# Shaping a minibinder against a PepSY-like domain

## The starting design

The starting design was a 72-residue minibinder with two helices joined by a loop. Its second helix lay across a largely hydrophobic β-sheet in the target, the beta-lactamase-inhibitor-like PepSY-like domain-containing protein from Panacibacter. Its first helix touched a helix near the target's N-terminus, and salt bridges lined the edges of the interface.

Target: MKKIIATLAVIFSLTTSATFAYDGKDVNQSVLKSFKKEFAGAENATWQEVGSGILRVTFNYQHKNVSAFFDADGDVIATSTFVSEEHLPLPVLKAVNEKYSDFKKTEIVEYTMDNETKYLITIVNGNENMVLKVGGNGSIEVYKR

Starting binder: SEELEELERATDELIRRLRELIARLEALAEEARRRGEAPNPELSWVFLLFLVLVTEAQIRRVERRRRERRAQ

Here is the predicted structure of the unmutated complex.
């Protein structure tokens, strides 16, 4: 119950505060130090509060547009980027194509959390639209809309 | 009990509001597509789902740290 309400409140806050991207002048100093250390050379950083003590920064890094998510202590919770199908590891690509051969991939989020990189993949075919969570080894969890 | 019923009503309302938000985001994406614009991937359901995963991870991290401090 508390967990579900907290999750919905975060989603609701993101939609109401999505226009409050800012240049970082009010960002927690521990987070700023961690960001500059972890992502030296990052450009065009914009900051956004996510809620629940989570701070998001979106920036250009080595020719990629990346988001990093920090807790208040300056520890990285996750990183993410949108990728195309060509960037999927072979085990991921094989697992999805073998099981969902009649589907096209439209949006792919590559994310790293807990030292593991995984993929959220939107797949569509005519009448169906769903999201797959795919581990690096090709394991698949389905989230239907 | 009355407390349980009130909780279920509040949960249903939050779920209803979440569906409305998703529908609005899908409509904005469809409108952008009709105008020939690239869709905004951050207004997609896949990115909202990712943000839920990040939030759940942070909650677990906070709870783990609290347990570790109590054990010291």
């Amino acid at each position: 119950m508390k967990k579900i309400i907290a999750t919905l409140a975060v989603i609701f806050s993101l939609t109401t505060s999505a226009t409050f991207a800012y240049d970082g002048k009010d960002v927690n100093q521990s987070v700023l130090k961690s960001f500059k250390k972890e992502f030296a050379g990052a450009e065009n950083a914009t900051w956004q509060e996510v809620g629940s003590g989570i701070l998001r920064v979106t920036f250009n890094y080595q020719h990629k547009n990346v988001s990093a998510f920090f807790d208040a202590d300056g520890d990285v919770i996750a990183t993410s980027t949108f990728v195309s199908e060509e960037h999927l590891p072979l085990p991921v690509l094989k697992a999805v194509n073998e099981k969902y051969s009649d589907f096209k991939k439209t949006e792919i989020v590559e994310y790293t959390m807990d030292n593991e990189t995984k993929y959220l993949i939107t797949i569509v075919n005519g009448n169906e639209n769903m999201v797959l969570k795919v581990g690096g080894n090709g394991s698949i969890e389905v989230y239907k809309r | 009990s009355e407390e349980l019923e009130e909780l279920e009503r509040a949960t249903d309302e939050l779920i209803r509001r979440l569906r409305e938000l998703i529908a609005r985001l899908e409509a904005l994406a469809e409108e952008a597509r009709r105008r020939g614009e690239a869709p905004n991937p951050e207004l997609s359901w896949v990115f909202l789902l990712f943000l839920v995963l990040v939030t759940e991870a942070q909650i677990r991290r906070v709870e783990r740290r609290r347990r570790e401090r109590r054990a010291q």

All structures and all gains or losses in binding were computed, and none was checked by experiment. Each mutant was made from, and compared with, the parent sequence, meaning the best design up to that point.

## The sheet and its acidic edge

The first mutant changed binder Phe50 to Val and Leu53 to Phe. Phe50 had nestled among target Phe69, Ser80, Tyr111 and Leu120, while Leu53 touched Leu120. The mutant was a poorer predicted binder. Phe53 additionally reached target Lys133 and Tyr143, but Val50 kept only Phe69. The lost ring probably left a gap, although the two changes were not separated.

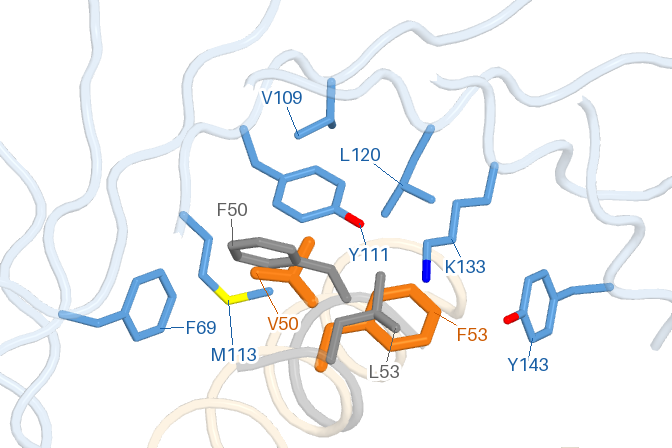
Phe50 to Val and Leu53 to Phe near target Phe69, Tyr111 and Leu120, with old side chains gray, new ones orange and target residues blue. Throughout, dashed lines are the polar contacts of just the one model drawn; the text counts only contacts that most of the models share.

Binder Leu18, which rested on target Ile11, was changed to Glu, and Arg65, which paired with target Asp71, Asp73 and Asp75, to Gln. The modelled interaction got weaker. Glu18 only grazed target Thr7, and Gln65 only grazed Asp71. Removing a positive charge from beside an aspartate cluster was a plausible cause, though Glu18 may have contributed.

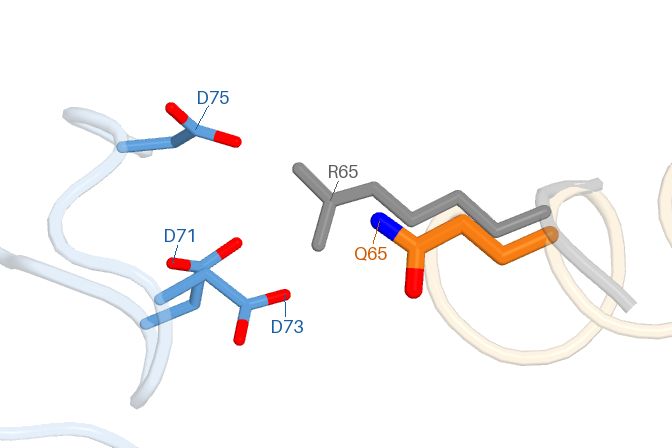
Arg65 to Gln beside target Asp71, Asp73 and Asp75.

Another mutant combined binder Glu42 to Asp with Arg61 to Met. Glu42 had formed a salt bridge with target Arg56, while Arg61 paired with Asp71 and lay against Ile77. This mutant came out far behind in the prediction. No reliable binding arrangement emerged, so new contacts could not be assigned. Asp retained its charge whereas Met was neutral, making position 61 the likelier culprit.

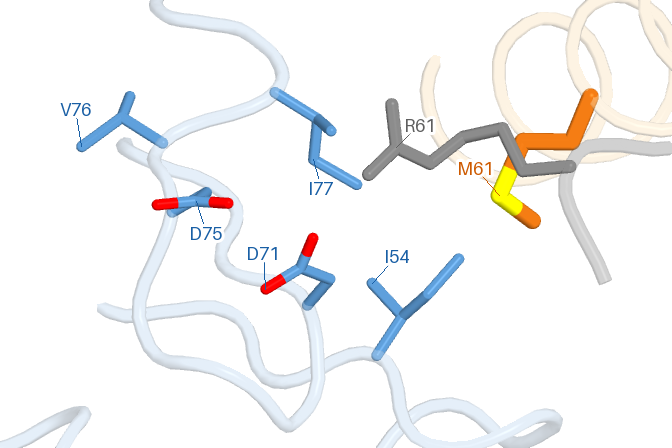
Arg61 to Met near target Asp71, Asp75 and Ile77.

Binder Arg61 to Tyr, on its own, replaced that same partner of target Asp71 and Ile77. It was predicted to weaken binding greatly, and the binder's placement became uncertain. Tyrosine offered a ring and a hydroxyl, but presumably neither could substitute for a salt bridge.

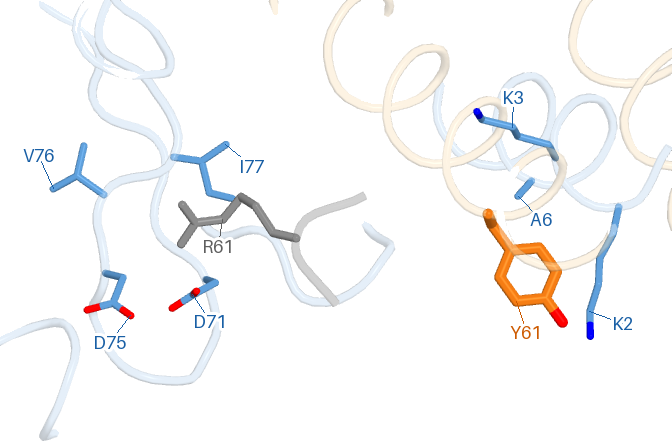
Arg61 to Tyr, laid onto the parent's pose, near target Asp71, Asp75 and Ile77.

Binder Phe50 to Tyr added a hydroxyl to the ring enclosed by target Phe69, Ser80, Tyr111 and Leu120. The result was a much poorer predicted binder with no dependable pose. The pocket may have lacked room for the hydroxyl, or a hydrogen-bond partner to repay its loss of water.

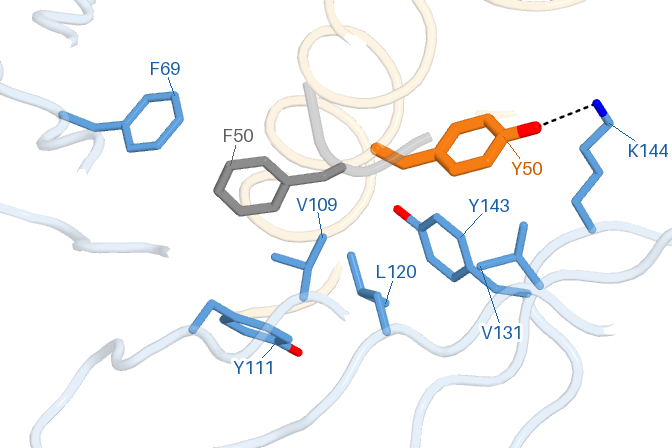
Phe50 to Tyr among target Phe69, Val109, Tyr111 and Leu120.

## The first helix and the hydrophobic face

Binder Leu14, in contact with target Leu8, was changed to Ile, together with Glu42 to Asp opposite target Arg56. Predicted binding stayed about level. Ile14 touched target Ile4 and Thr7 instead, and Asp42 preserved the salt bridge. Both changes conserved the original chemistry, and the tolerance of Asp42 here pointed further toward Met61 as the cause of the earlier loss.

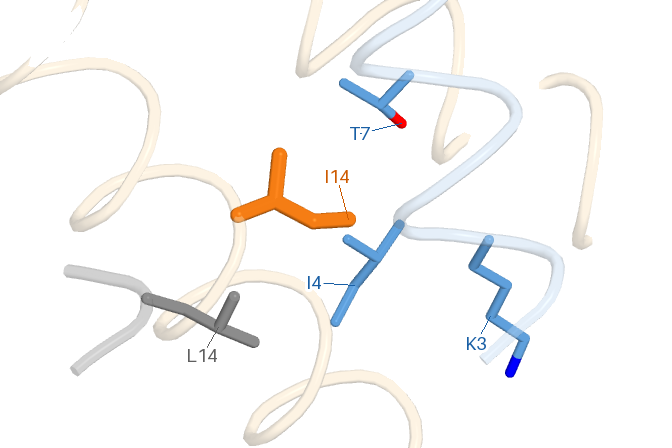
Leu14 to Ile near target Ile4 and Thr7, with the old binder laid onto the new pose.

Binder Ile22 to Met was paired with Leu51 to Phe. Ile22 had only brushed target Arg145, whereas Leu51 lay against target Leu14 and Phe69. The mutant came out behind in the prediction. Met22 remained marginal, and Phe51 kept both neighbours while adding target Arg56. These contacts did not explain the decline.

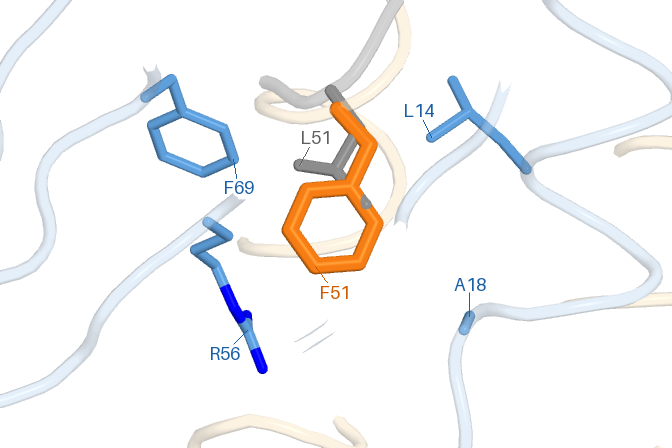
Leu51 to Phe near target Leu14, Arg56 and Phe69.

Binder Val54, seated against target Ile54 and Phe69, was changed to Phe. The modelled interaction weakened. The ring gained target Ile77, Ala78 and Met113, but binder Phe50 lost Leu120, Gln58 lost Ile77, and Arg65 lost its bridge to Asp71. The extra bulk seemed to make contacts at its neighbours' expense.

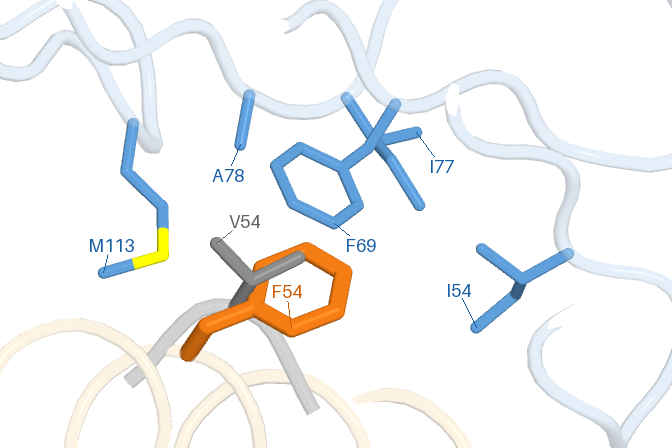
Val54 to Phe among target Ile54, Phe69, Ile77, Ala78 and Met113.

Binder Arg61 to Ile put a branched hydrocarbon where arginine had met target Asp71 and Ile77. The mutant fell far behind in the prediction and could not be placed with confidence. As with Met and Tyr, a side chain able to make hydrophobic contact apparently could not replace the charge.

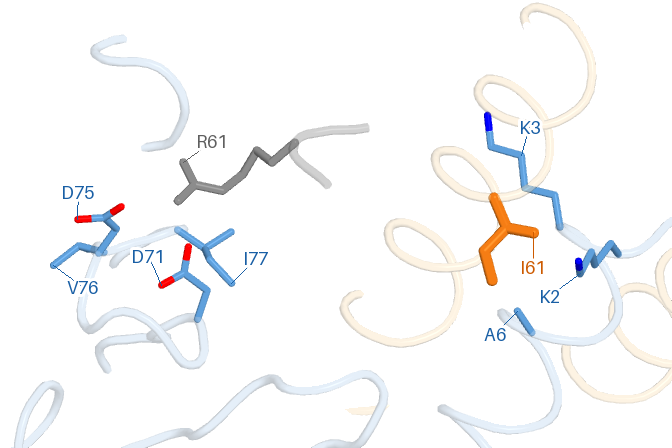
Arg61 to Ile, laid onto the parent's pose, near target Asp71, Asp75 and Ile77.

Binder Leu18 to Ala shortened the side chain that touched target Ile11. The modelled interaction was essentially unchanged. Ala18 met target Leu8 instead, and binder Arg65 lost its bridge to Asp73. The leucine's contact therefore appeared to contribute little.

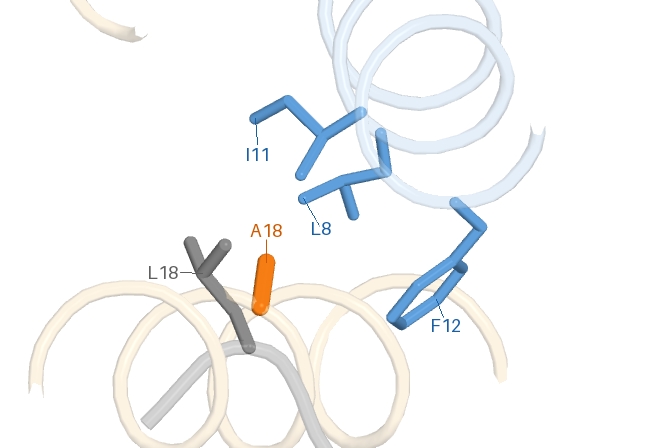
Leu18 to Ala near target Leu8, Ile11 and Phe12.

Binder Phe50 to Tyr, in the pocket between target Phe69 and Tyr111, was combined with Arg61 to Ser, opposite target Asp71 and Ile77. The pair was predicted to weaken binding severely. No trustworthy complex was obtained. Tyr50 had done as much alone, so the effect of Ser61 could not be judged.

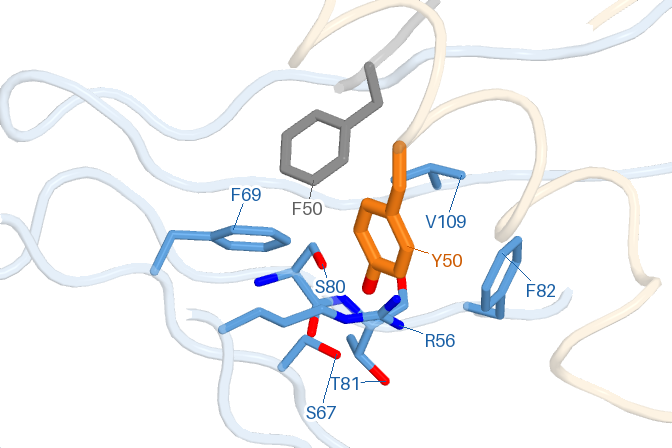
Phe50 to Tyr, laid onto the parent's pose, near target Phe69, Ser80 and Phe82.

Binder Leu18 to Arg placed a long, charged side chain at the contact with target Ile11. This mutant was a far better predicted binder and became the parent sequence. Arg18 itself made no stable contact with the target, but the pose shifted. Binder Glu13 and Leu14 reached target Ser52, and Arg17 hydrogen-bonded to the backbone of Val50, while the bridges from Glu26 to target Arg145 and Glu42 to Arg56 disappeared. The gain may have come from this repositioning rather than from any direct partner for Arg18.

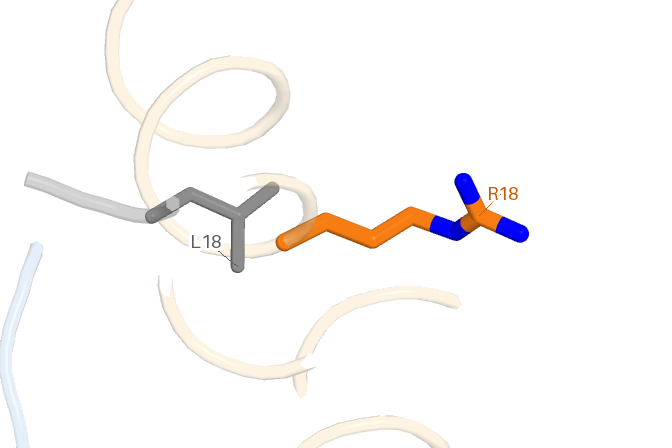
Leu18 to Arg, with the old binder laid onto the new pose and no target residue close enough to draw.

Binder Ala29 to Gly was combined with Val54 to Ala. Ala29 had been at the fringe of target Arg145, and Val54 against target Ile54 and Phe69. The modelled interaction became much weaker, with no well-defined pose. Glycine could have loosened the first helix, and alanine could have left a hollow at the interface, but neither was tested alone.

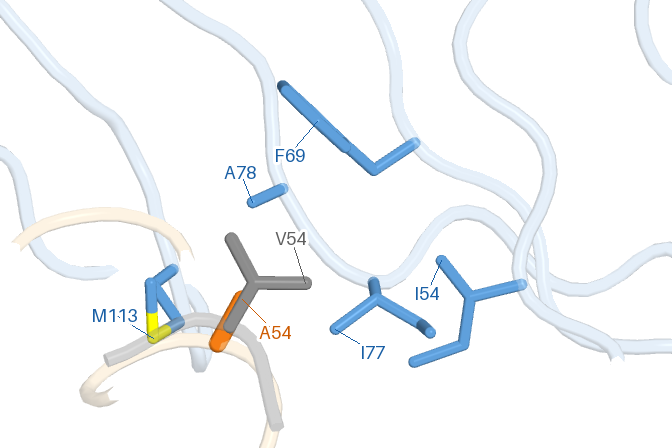
Val54 to Ala among target Ile54, Phe69 and Ile77.

## The end of the second helix and the connecting loop

Binder Ala57, touching target Met113, was changed to Lys, and Gln58, touching target Ile54 and Ile77, to Ala. Together they were predicted to strengthen binding, and both entered the parent sequence. Lys57 stretched along Ile77 and Met113 and formed a salt bridge with target Asp114, while Ala58 retained Ile54. The pose moved again, trading the first helix's contacts with target Val50 and Ser52 for contacts with Lys144. Lysine's hydrocarbon stem and charged tip suited this boundary between hydrophobic and acidic surfaces, and Ala58 may have made room for it.

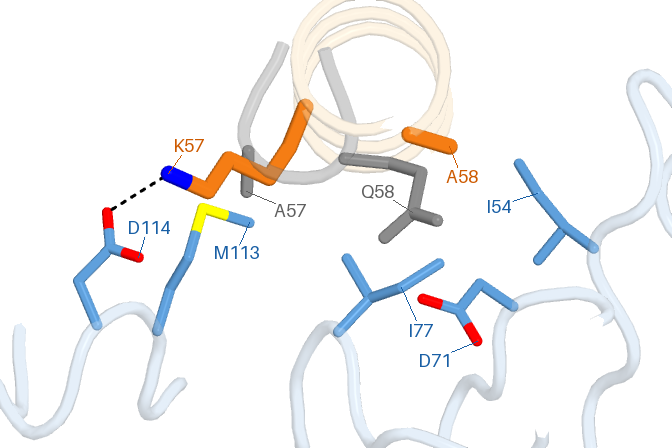
Ala57 to Lys and Gln58 to Ala near target Ile54, Ile77, Met113 and Asp114.

Binder Glu42 to Asp was then tried with Arg65 to Lys. In this parent, Glu42 touched target Thr15 and Phe82 and again paired with Arg56, while Arg65 bridged Asp71, Asp73 and Asp75. The mutant was a much poorer predicted binder. In a shifted pose, Asp42 merely skimmed target Ala6, Lys65 held only Asp73, and binder Pro41 left target Phe82. Since Asp42 had been tolerated earlier, any cost of its shorter reach probably depended on the surrounding sequence.

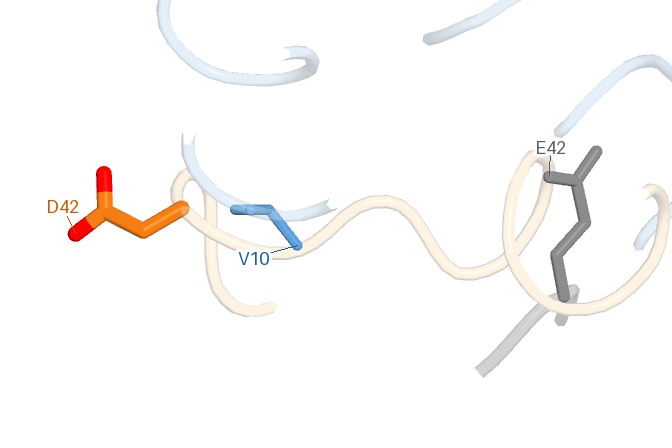
Glu42 to Asp near target Val10, with the old binder laid onto the new pose.

Binder Glu37, a loop residue with no lasting target contact, was changed to Pro, along with Arg65 to Lys at target Asp71, Asp73 and Asp75. This mutant came out ahead in the prediction, and both changes were kept. Pro37 also stayed clear of the target, while Lys65 bridged Asp73 and Asp75. As the pose shifted, binder Arg18 paired with target Asp71, and both Arg17 and Arg18 hydrogen-bonded to Ser52. Proline may have stiffened the loop, but its contribution was not isolated. Lys65 was at least compatible with a predicted gain.

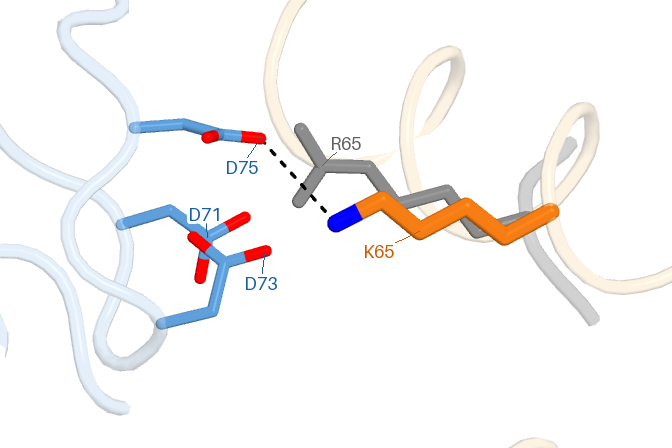
Arg65 to Lys beside target Asp71, Asp73 and Asp75.

## What the target asks of a binder

The best design carried Leu18 to Arg, Glu37 to Pro, Ala57 to Lys, Gln58 to Ala and Arg65 to Lys. It was a far better predicted binder than the starting design, with a confidently modelled interface.

Final binder: SEELEELERATDELIRRRRELIARLEALAEEARRRGPAPNPELSWVFLLFLVLVTEKAIRRVERKRRERRAQ

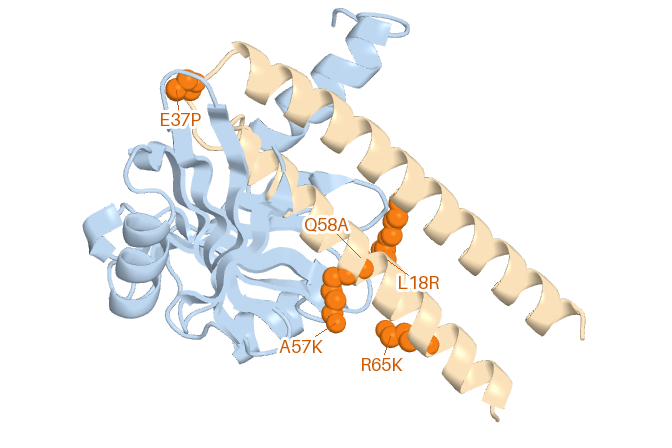
The final complex, with the target pale blue, the binder pale orange and the changed side chains as orange spheres.

The predictions favored a closely fitted hydrophobic face on the binder's second helix, with Phe50 among target Phe69, Tyr111 and Leu120, and a medium-sized Val54 against Phe69 and Ile77. Binder Trp45, Val46, Phe47 and Leu49 extended this face, although they were never varied.

Along the target's acidic edge, the predictions favored long, positive side chains: binder Arg61 and Lys65 toward Asp73 and Asp75, Lys57 toward Asp114 with a small Ala58 beside it, and Arg18 toward Asp71. Binder Glu42 paired with target Arg56 across the interface and was a safer choice than Asp.

The predictions argued against a neutral residue at binder position 61, a hydroxyl on the ring at 50, and extra bulk at 54. Smaller residues at 50 and 54 and a neutral one at 65 also fared poorly, though only alongside other changes. More contacts at one position were not enough to improve predicted binding when neighbouring residues lost theirs.